User: The target is RNA polymerase subunit sigma from Myxococcota, possibly a single domain of it.

Target sequence: MAIIADGVNEEQVRRADFRALFRSHFRFVCVTLRRLGVRDSDVEDVAQEVFVSVHRKLDSYDATRPLELWLFGFCLRTASTYRRLARHTRLVHEETDVEIAHSEPLADDQIAAEQNRRMVLAALDAIDNDRRAVFVMHDLNEFPASQIAEMLALPVNTVYSRLRLAREEFRKAVFRIRAAQGSR

Starting minibinder: MELSPEERAELKQMLRATIRYAKRRGMPPAIMKALEEFRRYVFGGEPLDEEAREEAEEVMDRVLEEAAR

The two are predicted to dock like this:
Amino acid sequence: MAIIADGVNEEQVRRADFRALFRSHFRFVCVTLRRLGVRDSDVEDVAQEVFVSVHRKLDSYDATRPLELWLFGFCLRTASTYRRLARHTRLVHEETDVEIAHSEPLADDQIAAEQNRRMVLAALDAIDNDRRAVFVMHDLNEFPASQIAEMLALPVNTVYSRLRLAREEFRKAVFRIRAAQGSR
Amino acid sequence: MELSPEERAELKQMLRATIRYAKRRGMPPAIMKALEEFRRYVFGGEPLDEEAREEAEEVMDRVLEEAAR
Repeated sequence: MAIIADGVNEEQVRRADFRALFRSHFRFVCVTLRRLGVRDSDVEDVAQEVFVSVHRKLDSYDATRPLELWLFGFCLRTASTYRRLARHTRLVHEETDVEIAHSEPLADDQIAAEQNRRMVLAALDAIDNDRRAVFVMHDLNEFPASQIAEMLALPVNTVYSRLRLAREEFRKAVFRIRAAQGSR
Repeated sequence: MELSPEERAELKQMLRATIRYAKRRGMPPAIMKALEEFRRYVFGGEPLDEEAREEAEEVMDRVLEEAAR
């Protein structure tokens, strides 16, 4: 029946798809941005910029490819811009990074998990940005190296080389952080 | 049907982030008015169900759509 077949509006379907994506992946984008060096206080604003870019490019998404890897590409580019701009404004935000005015109290096991999360994030900050991106994609998000290589337009051997160096830098950073904690 | 505590927390986080973004971008007054009405509703302590979530998400989508132009 032509009347029934004509009931689908491509723009309305695309908007519903975007809303579902925004709802289901807002937290994933926030976590990813923190791992890529976006401060906790900025992560939600930067995530909105990511989803604006996603909205613009939704029609280009190839559904045969992992959605989270596609989203990671937006996170990577947006975080790179953020880090460049934040370098120029770092002094302005230095005092406000300490204030967590509306955080709820944490249970003891949640305190330990939060300390571990902060340690991991601090260790990631010690890794070169290109190596950090590969480390986060492969070791934290478990994307296959072949897919990372395709997304970054790199030879797979370059992906493995960056990963090896990032793991070394991560271990050294963790060691330094734990040594500083133990000396106190 | 009421949203779970986790779903409510997610909705609040997303709405808060969208409102802050909309203020920074300077969204049209009609969009800002709708956001403020949903802010009061969502954070006002009323029970939240899936219909309320869908309505809030529609307003948030309008912000992102406007920003994407």

All structures and binding effects discussed here are computed predictions, not laboratory measurements.

The first step makes the binder swaps E10->N/A17->S. How does it fare?

Model: It underperforms the starting design in silico by a wide margin. Both positions lie in the binder's first helix, where E10 rests against target R27 and A17 against target E44 and Q48. The variant cannot be placed reliably on the target, so its new contacts are unknown, and neither swap can be blamed alone. The starting design remains the baseline.

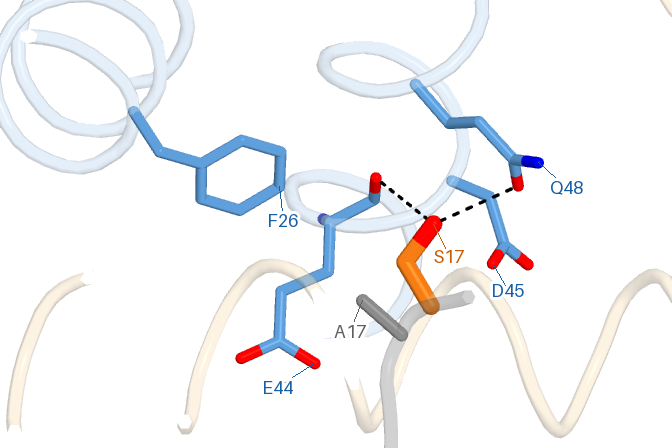
The binder swap A17->S, with the old side chain in gray, the new one in orange, and target F26, E44, D45 and Q48 in blue. These views use one predicted model apiece and draw its polar contacts as dashes; the text counts only contacts that most of the models share.

User: What about A17->K/A67->Y?

Model: This pair also underperforms badly in silico. In the baseline, binder A17 sits against target E44 and Q48, while A67, in the third helix, touches target V52 and makes a backbone hydrogen bond to R56. No dependable arrangement emerges afterward. Both swaps enlarge a small interface residue, so crowding is a plausible cause.

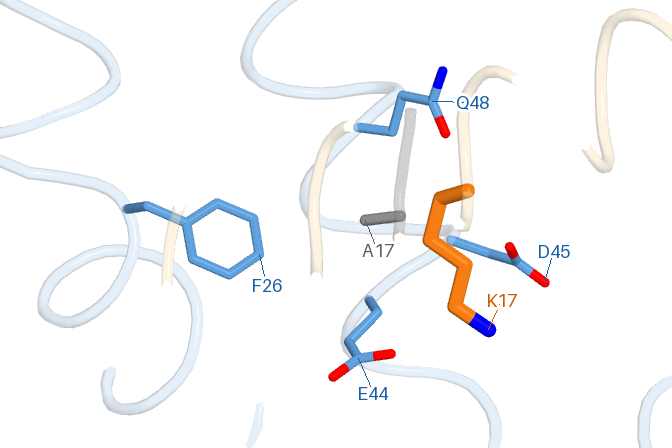
Binder A17->K beside target F26, E44, D45 and Q48.

User: What does R53->Q do?

Model: It falls far below the baseline in silico. Binder R53, in the third helix, leans on target R23 even though both are positive. Neutral glutamine might be expected to relieve that repulsion, yet the variant's placement becomes uncertain. The contacts do not explain why.

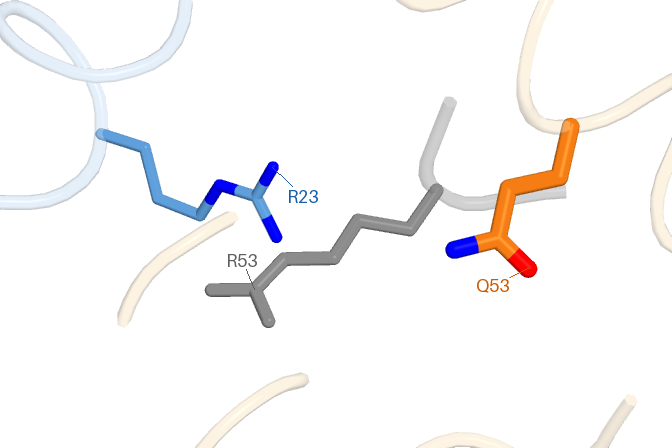
Binder R53->Q near target R23, with the variant overlaid on the earlier design's pose.

User: And R24->L/A68->I?

Model: The variant strongly underperforms in silico. Binder R24, in the first helix, forms a salt bridge with target E49, which leucine cannot do. Near the end of the third helix, binder A68 touches target H55 and makes a backbone hydrogen bond to R56. Lost charge pairing or added bulk could be responsible, but there is no trustworthy new structure to consult.

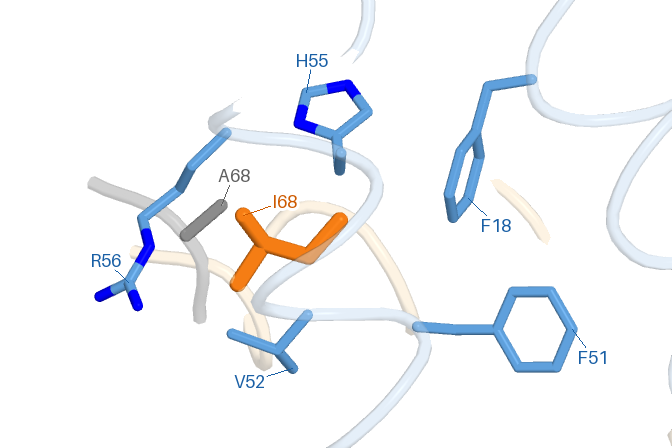
Binder A68->I among target F18, F51, V52, H55 and R56.

User: How does E54->L compare?

Model: It underperforms the baseline in silico. Binder E54, in the third helix, only grazes target R19, and leucine finds no lasting partner. Elsewhere, binder E58 comes to rest on R19 and binder D61 gains a salt bridge to it. Those gains look favorable, so the contacts give no clear reason for the decline.

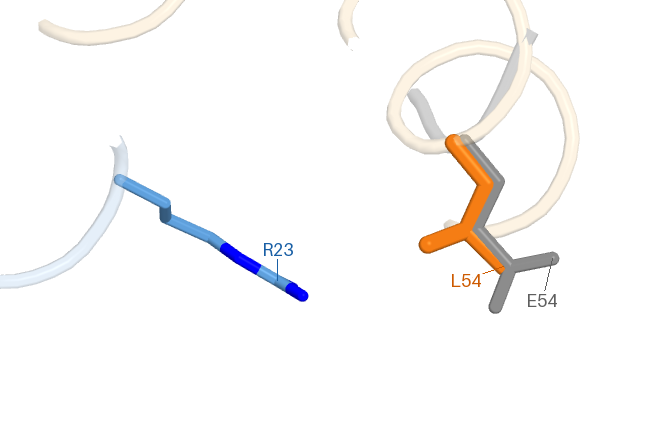
Binder E54->L shown with target R23.

User: What happens with A68->M?

Model: In silico, it underperforms by a large amount. The binder's alanine lies against target H55, with a backbone hydrogen bond to R56, whereas the methionine variant has no well-defined position on the target. Because this swap comes alone, it suggests that position 68 has little room for a larger side chain.

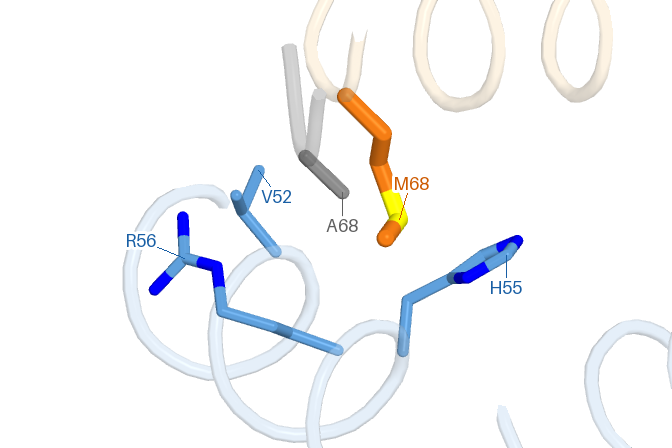
Binder A68->M next to target V52, H55 and R56.

User: How does Q13->E turn out?

Model: This step underperforms in silico. Binder Q13, in the first helix, contacts target F26 and hydrogen bonds to E44. Glutamate keeps the F26 contact and gains a salt bridge to target R27, but brings a negative charge close to E44. The binder also loses its E50 salt bridge to target R23 and its M60 contact with target F22. Repulsion and these losses may outweigh the new pairing.

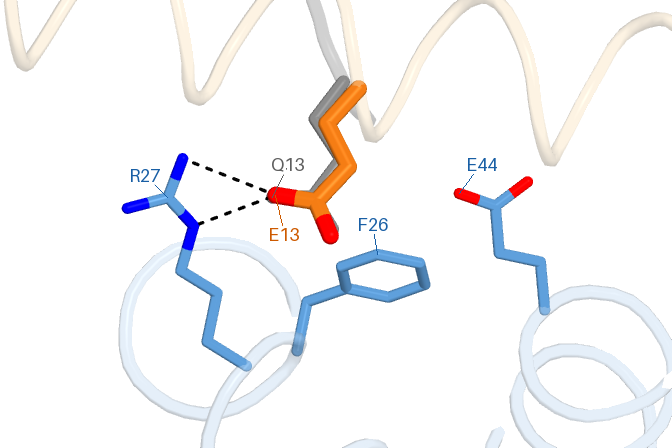
Binder Q13->E with target F26, R27 and E44.

User: What is the result of E10->K?

Model: It underperforms sharply in silico. Binder E10 lies against target R27, an acidic side chain beside a basic one. Lysine reverses the charge, and the complex can no longer be modelled with confidence. Repulsion from R27 is a reasonable inference.

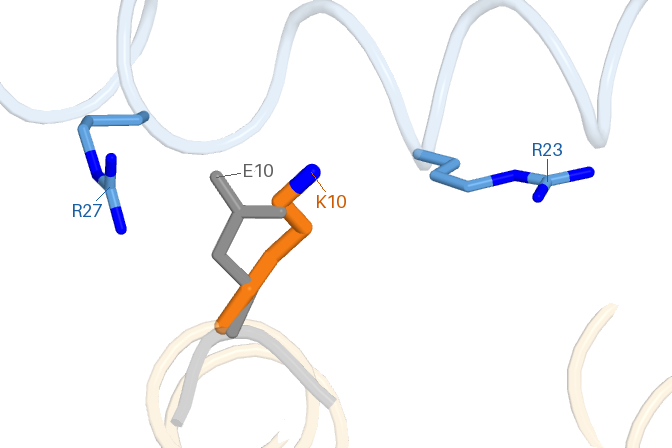
Binder E10->K near target R23 and R27, with the variant superimposed on the earlier design's pose.

User: And E10->K/E65->T?

Model: This combination lands far below the baseline in silico, too. Besides reversing the charge next to target R27, it shortens binder E65, a third-helix residue touching target H55. The placement is again unreliable. Since E10->K is so damaging alone, this step says little about threonine at 65.

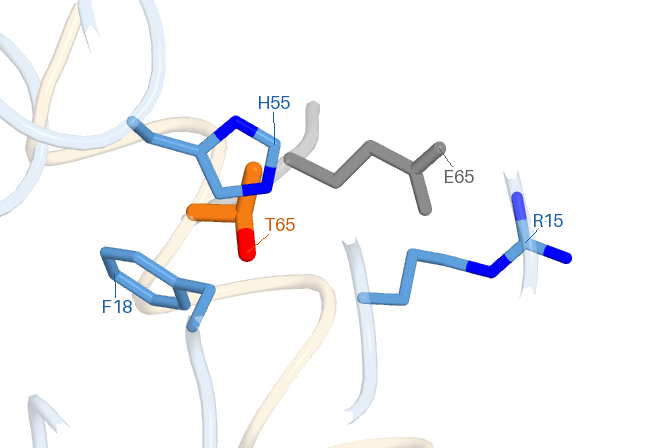
Binder E65->T with target R15, F18 and H55, the variant laid over the earlier design's pose.

User: What about Q13->F/Y21->F?

Model: The pair outperforms the baseline in silico. Binder F13 gives up glutamine's hydrogen bond to target E44 and lies across F26, R27 and E44. An aromatic ring can suit both a neighboring ring and the carbon stretches of charged side chains. Farther along the first helix, binder F21 keeps tyrosine's contacts with target Q48, E49 and V52, while elsewhere binder E50 loses its salt bridge to target R23. Broader packing at 13 may help, but neither swap is isolated. Both carry forward into the new baseline.

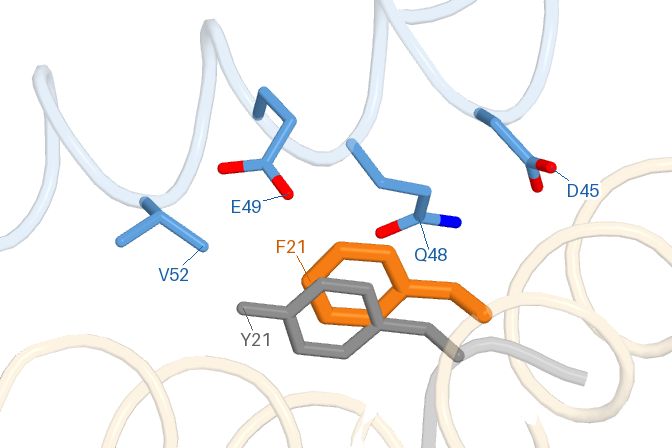
Binder Y21->F facing target D45, Q48, E49 and V52.

User: From there, how does F13->L/L64->V do?

Model: It underperforms heavily in silico. Binder L13 retains target F26 but no longer reaches R27 or E44. In the third helix, binder V64 keeps leucine's contacts with target F18 and F22 and adds V52 and H55. However, binder M60 leaves target F22, and binder D61 loses a hydrogen bond to target H55. The smaller side chains may alter how the helices sit, though their separate effects are unknown.

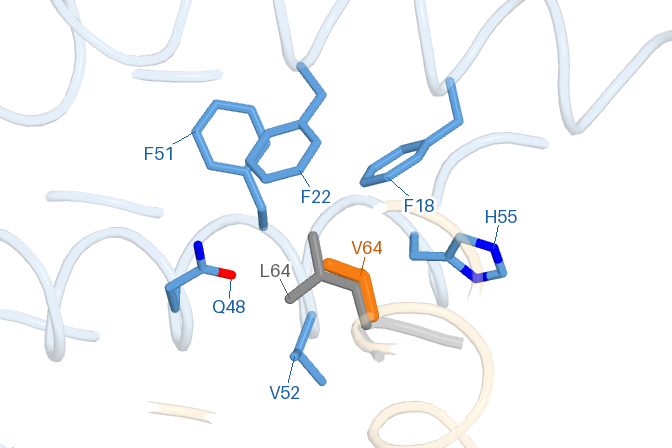
Binder L64->V amid target F18, F22, Q48, F51, V52 and H55.

User: What comes of R16->Q/A17->Q?

Model: In silico, the variant greatly underperforms. Binder R16, in the first helix, has no consistent target partner, while A17 now nestles against target F26 and E44. With both glutamines, no reliable docking emerges. Crowding at 17 seems plausible, although removing the charge at 16 could also matter.

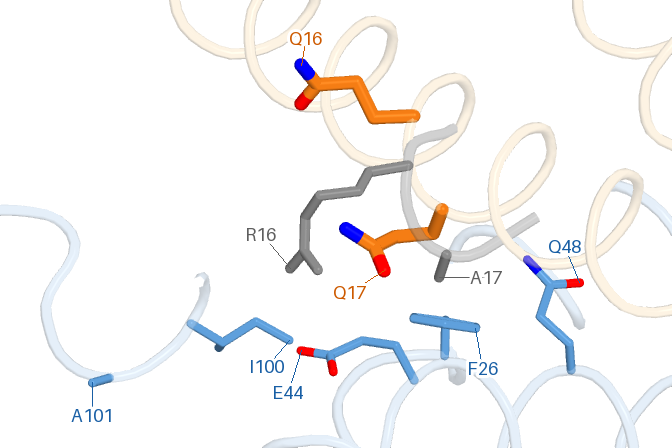
Binder R16->Q/A17->Q with target F26, E44, Q48, I100 and A101.

User: And A17->S by itself?

Model: This swap outperforms in silico and joins the baseline. Binder S17 preserves alanine's contacts with target F26 and E44 and adds a hydrogen bond to E44. Serine probably suits the site because it offers a hydroxyl with little extra bulk. The same swap was part of the poor first step, but that variant also carried E10->N and lacked F13 and F21, and either difference could account for the contrast.

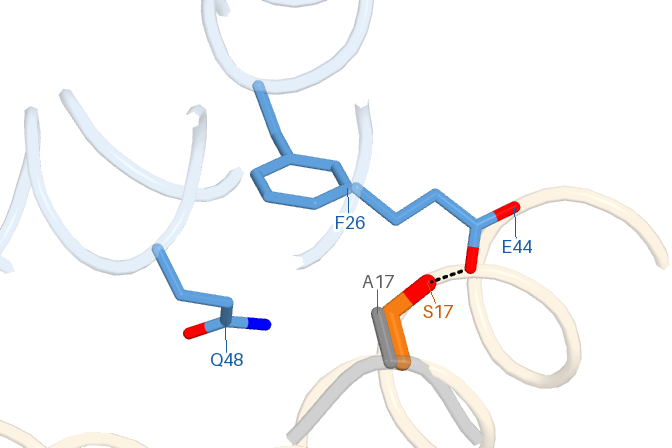
Binder A17->S alongside target F26, E44 and Q48.

User: How does R53->I fare?

Model: It underperforms the new baseline in silico. Binder R53 presses against target R23, whereas isoleucine only brushes it. Binder D61 gains a salt bridge to target R15, without rescuing the result. With glutamine also unfavorable here, arginine's long reach may be worth more than the like-charge pairing costs.

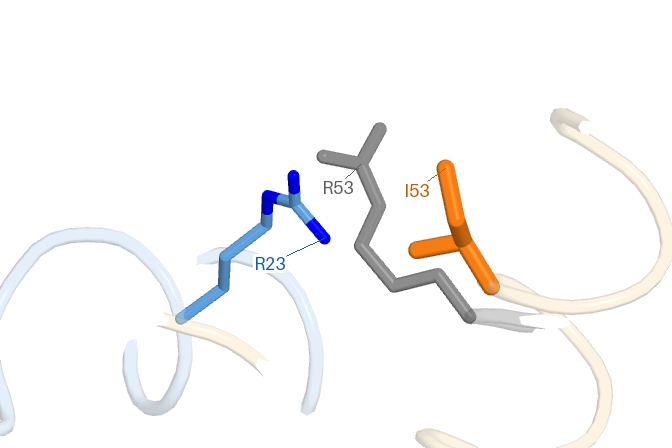
Binder R53->I beside target R23.

User: What about D61->G/A68->I?

Model: Together they underperform severely in silico. Binder D61, in the third helix, touches target F18 and R19, forms a salt bridge with R19 and hydrogen bonds to H55. Glycine keeps none of this and generally destabilizes helices. Binder I68 contacts target H55, but the backbone hydrogen bonds from binder positions 67 and 68 to target R56 disappear. A new salt bridge from binder E58 to target R19 apparently cannot compensate. Either swap could drive the drop.

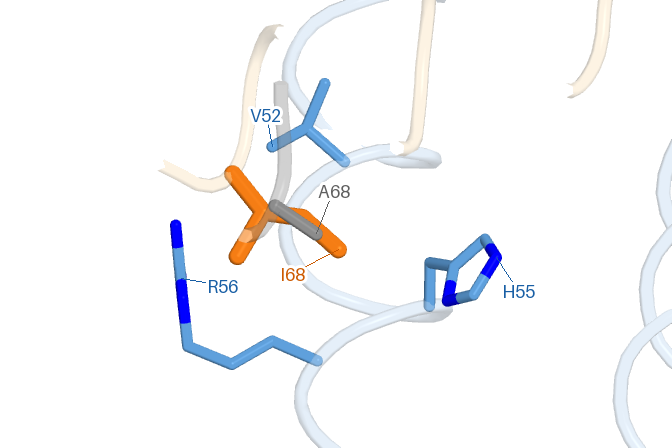
Binder A68->I with target V52, H55 and R56.

User: What does R25->K do?

Model: It roughly matches the baseline in silico. Binder R25, in the first helix, forms a salt bridge with target E49, and lysine does the same. Either positive side chain appears able to serve here. The baseline keeps R25.

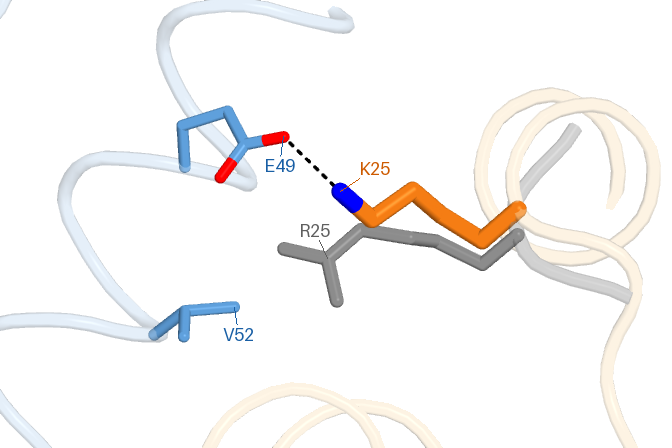
Binder R25->K near target E49 and V52.

User: And E57->Q?

Model: This step underperforms by a wide margin in silico. Binder E57, in the third helix, lies against target R23 and forms a salt bridge with it. Glutamine touches target R19 and R23 but lacks the charge for that bridge. The contact between binder M60 and target F22 also goes, as does the hydrogen bond from binder D61 to target H55. Since glutamine is nearly the same size as glutamate, the negative charge is probably what matters.

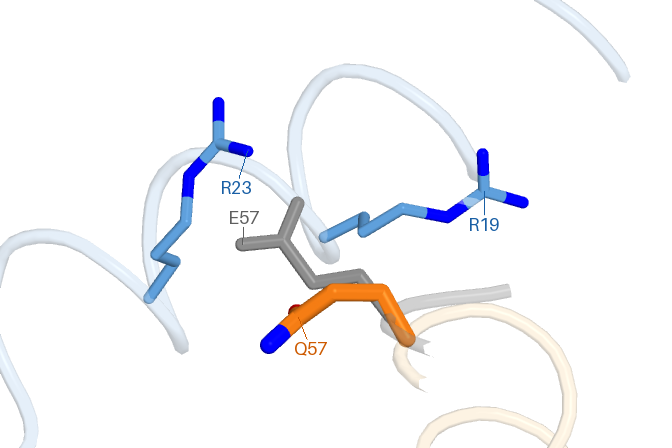
Binder E57->Q next to target R19 and R23.

User: Which design is best overall?

Model: The one carrying Q13->F/A17->S/Y21->F, which far outperforms the starting design in silico and has a confidently predicted interface.

Final sequence: MELSPEERAELKFMLRSTIRFAKRRGMPPAIMKALEEFRRYVFGGEPLDEEAREEAEEVMDRVLEEAAR

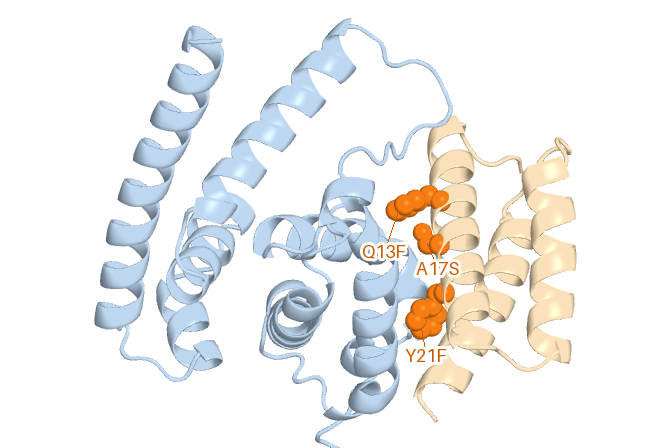
The whole final complex, with the target in pale blue, the binder in pale orange and the side chains changed from the start as orange spheres.

User: What does this target want from a binder?

Model: The predictions favor two helices that cover the target's hydrophobic patch and match the charges around it. Binder F13 and M14 cover target F26, binder M14, M60 and L64 meet target F22, and binder F21 and A67 touch target V52. Phenylalanines at 13 and 21 are favored as a pair, while shrinking 13 and 64 together is strongly disfavored. Small polar residues sit among these, with binder S17 hydrogen bonding to target E44 and binder T18 to target Q48.

Around the patch, positive binder residues R20, R24 and R25 face the acidic target residues E44, D45 and E49, and lysine does about as well at 25. Negative binder residues E10, E57 and D61 pair with target R27, R23 and R19, respectively. Single swaps support the charges at 10 and 57 most directly.

The predictions argue against a positive charge at binder position 10, a negative one at 13, or removing the charge at 57. They favor keeping binder R53 and E54, although their contacts make them look dispensable. They also favor small side chains at 17, 67 and 68, with the clearest evidence against bulk at 68, where the binder's backbone meets target R56.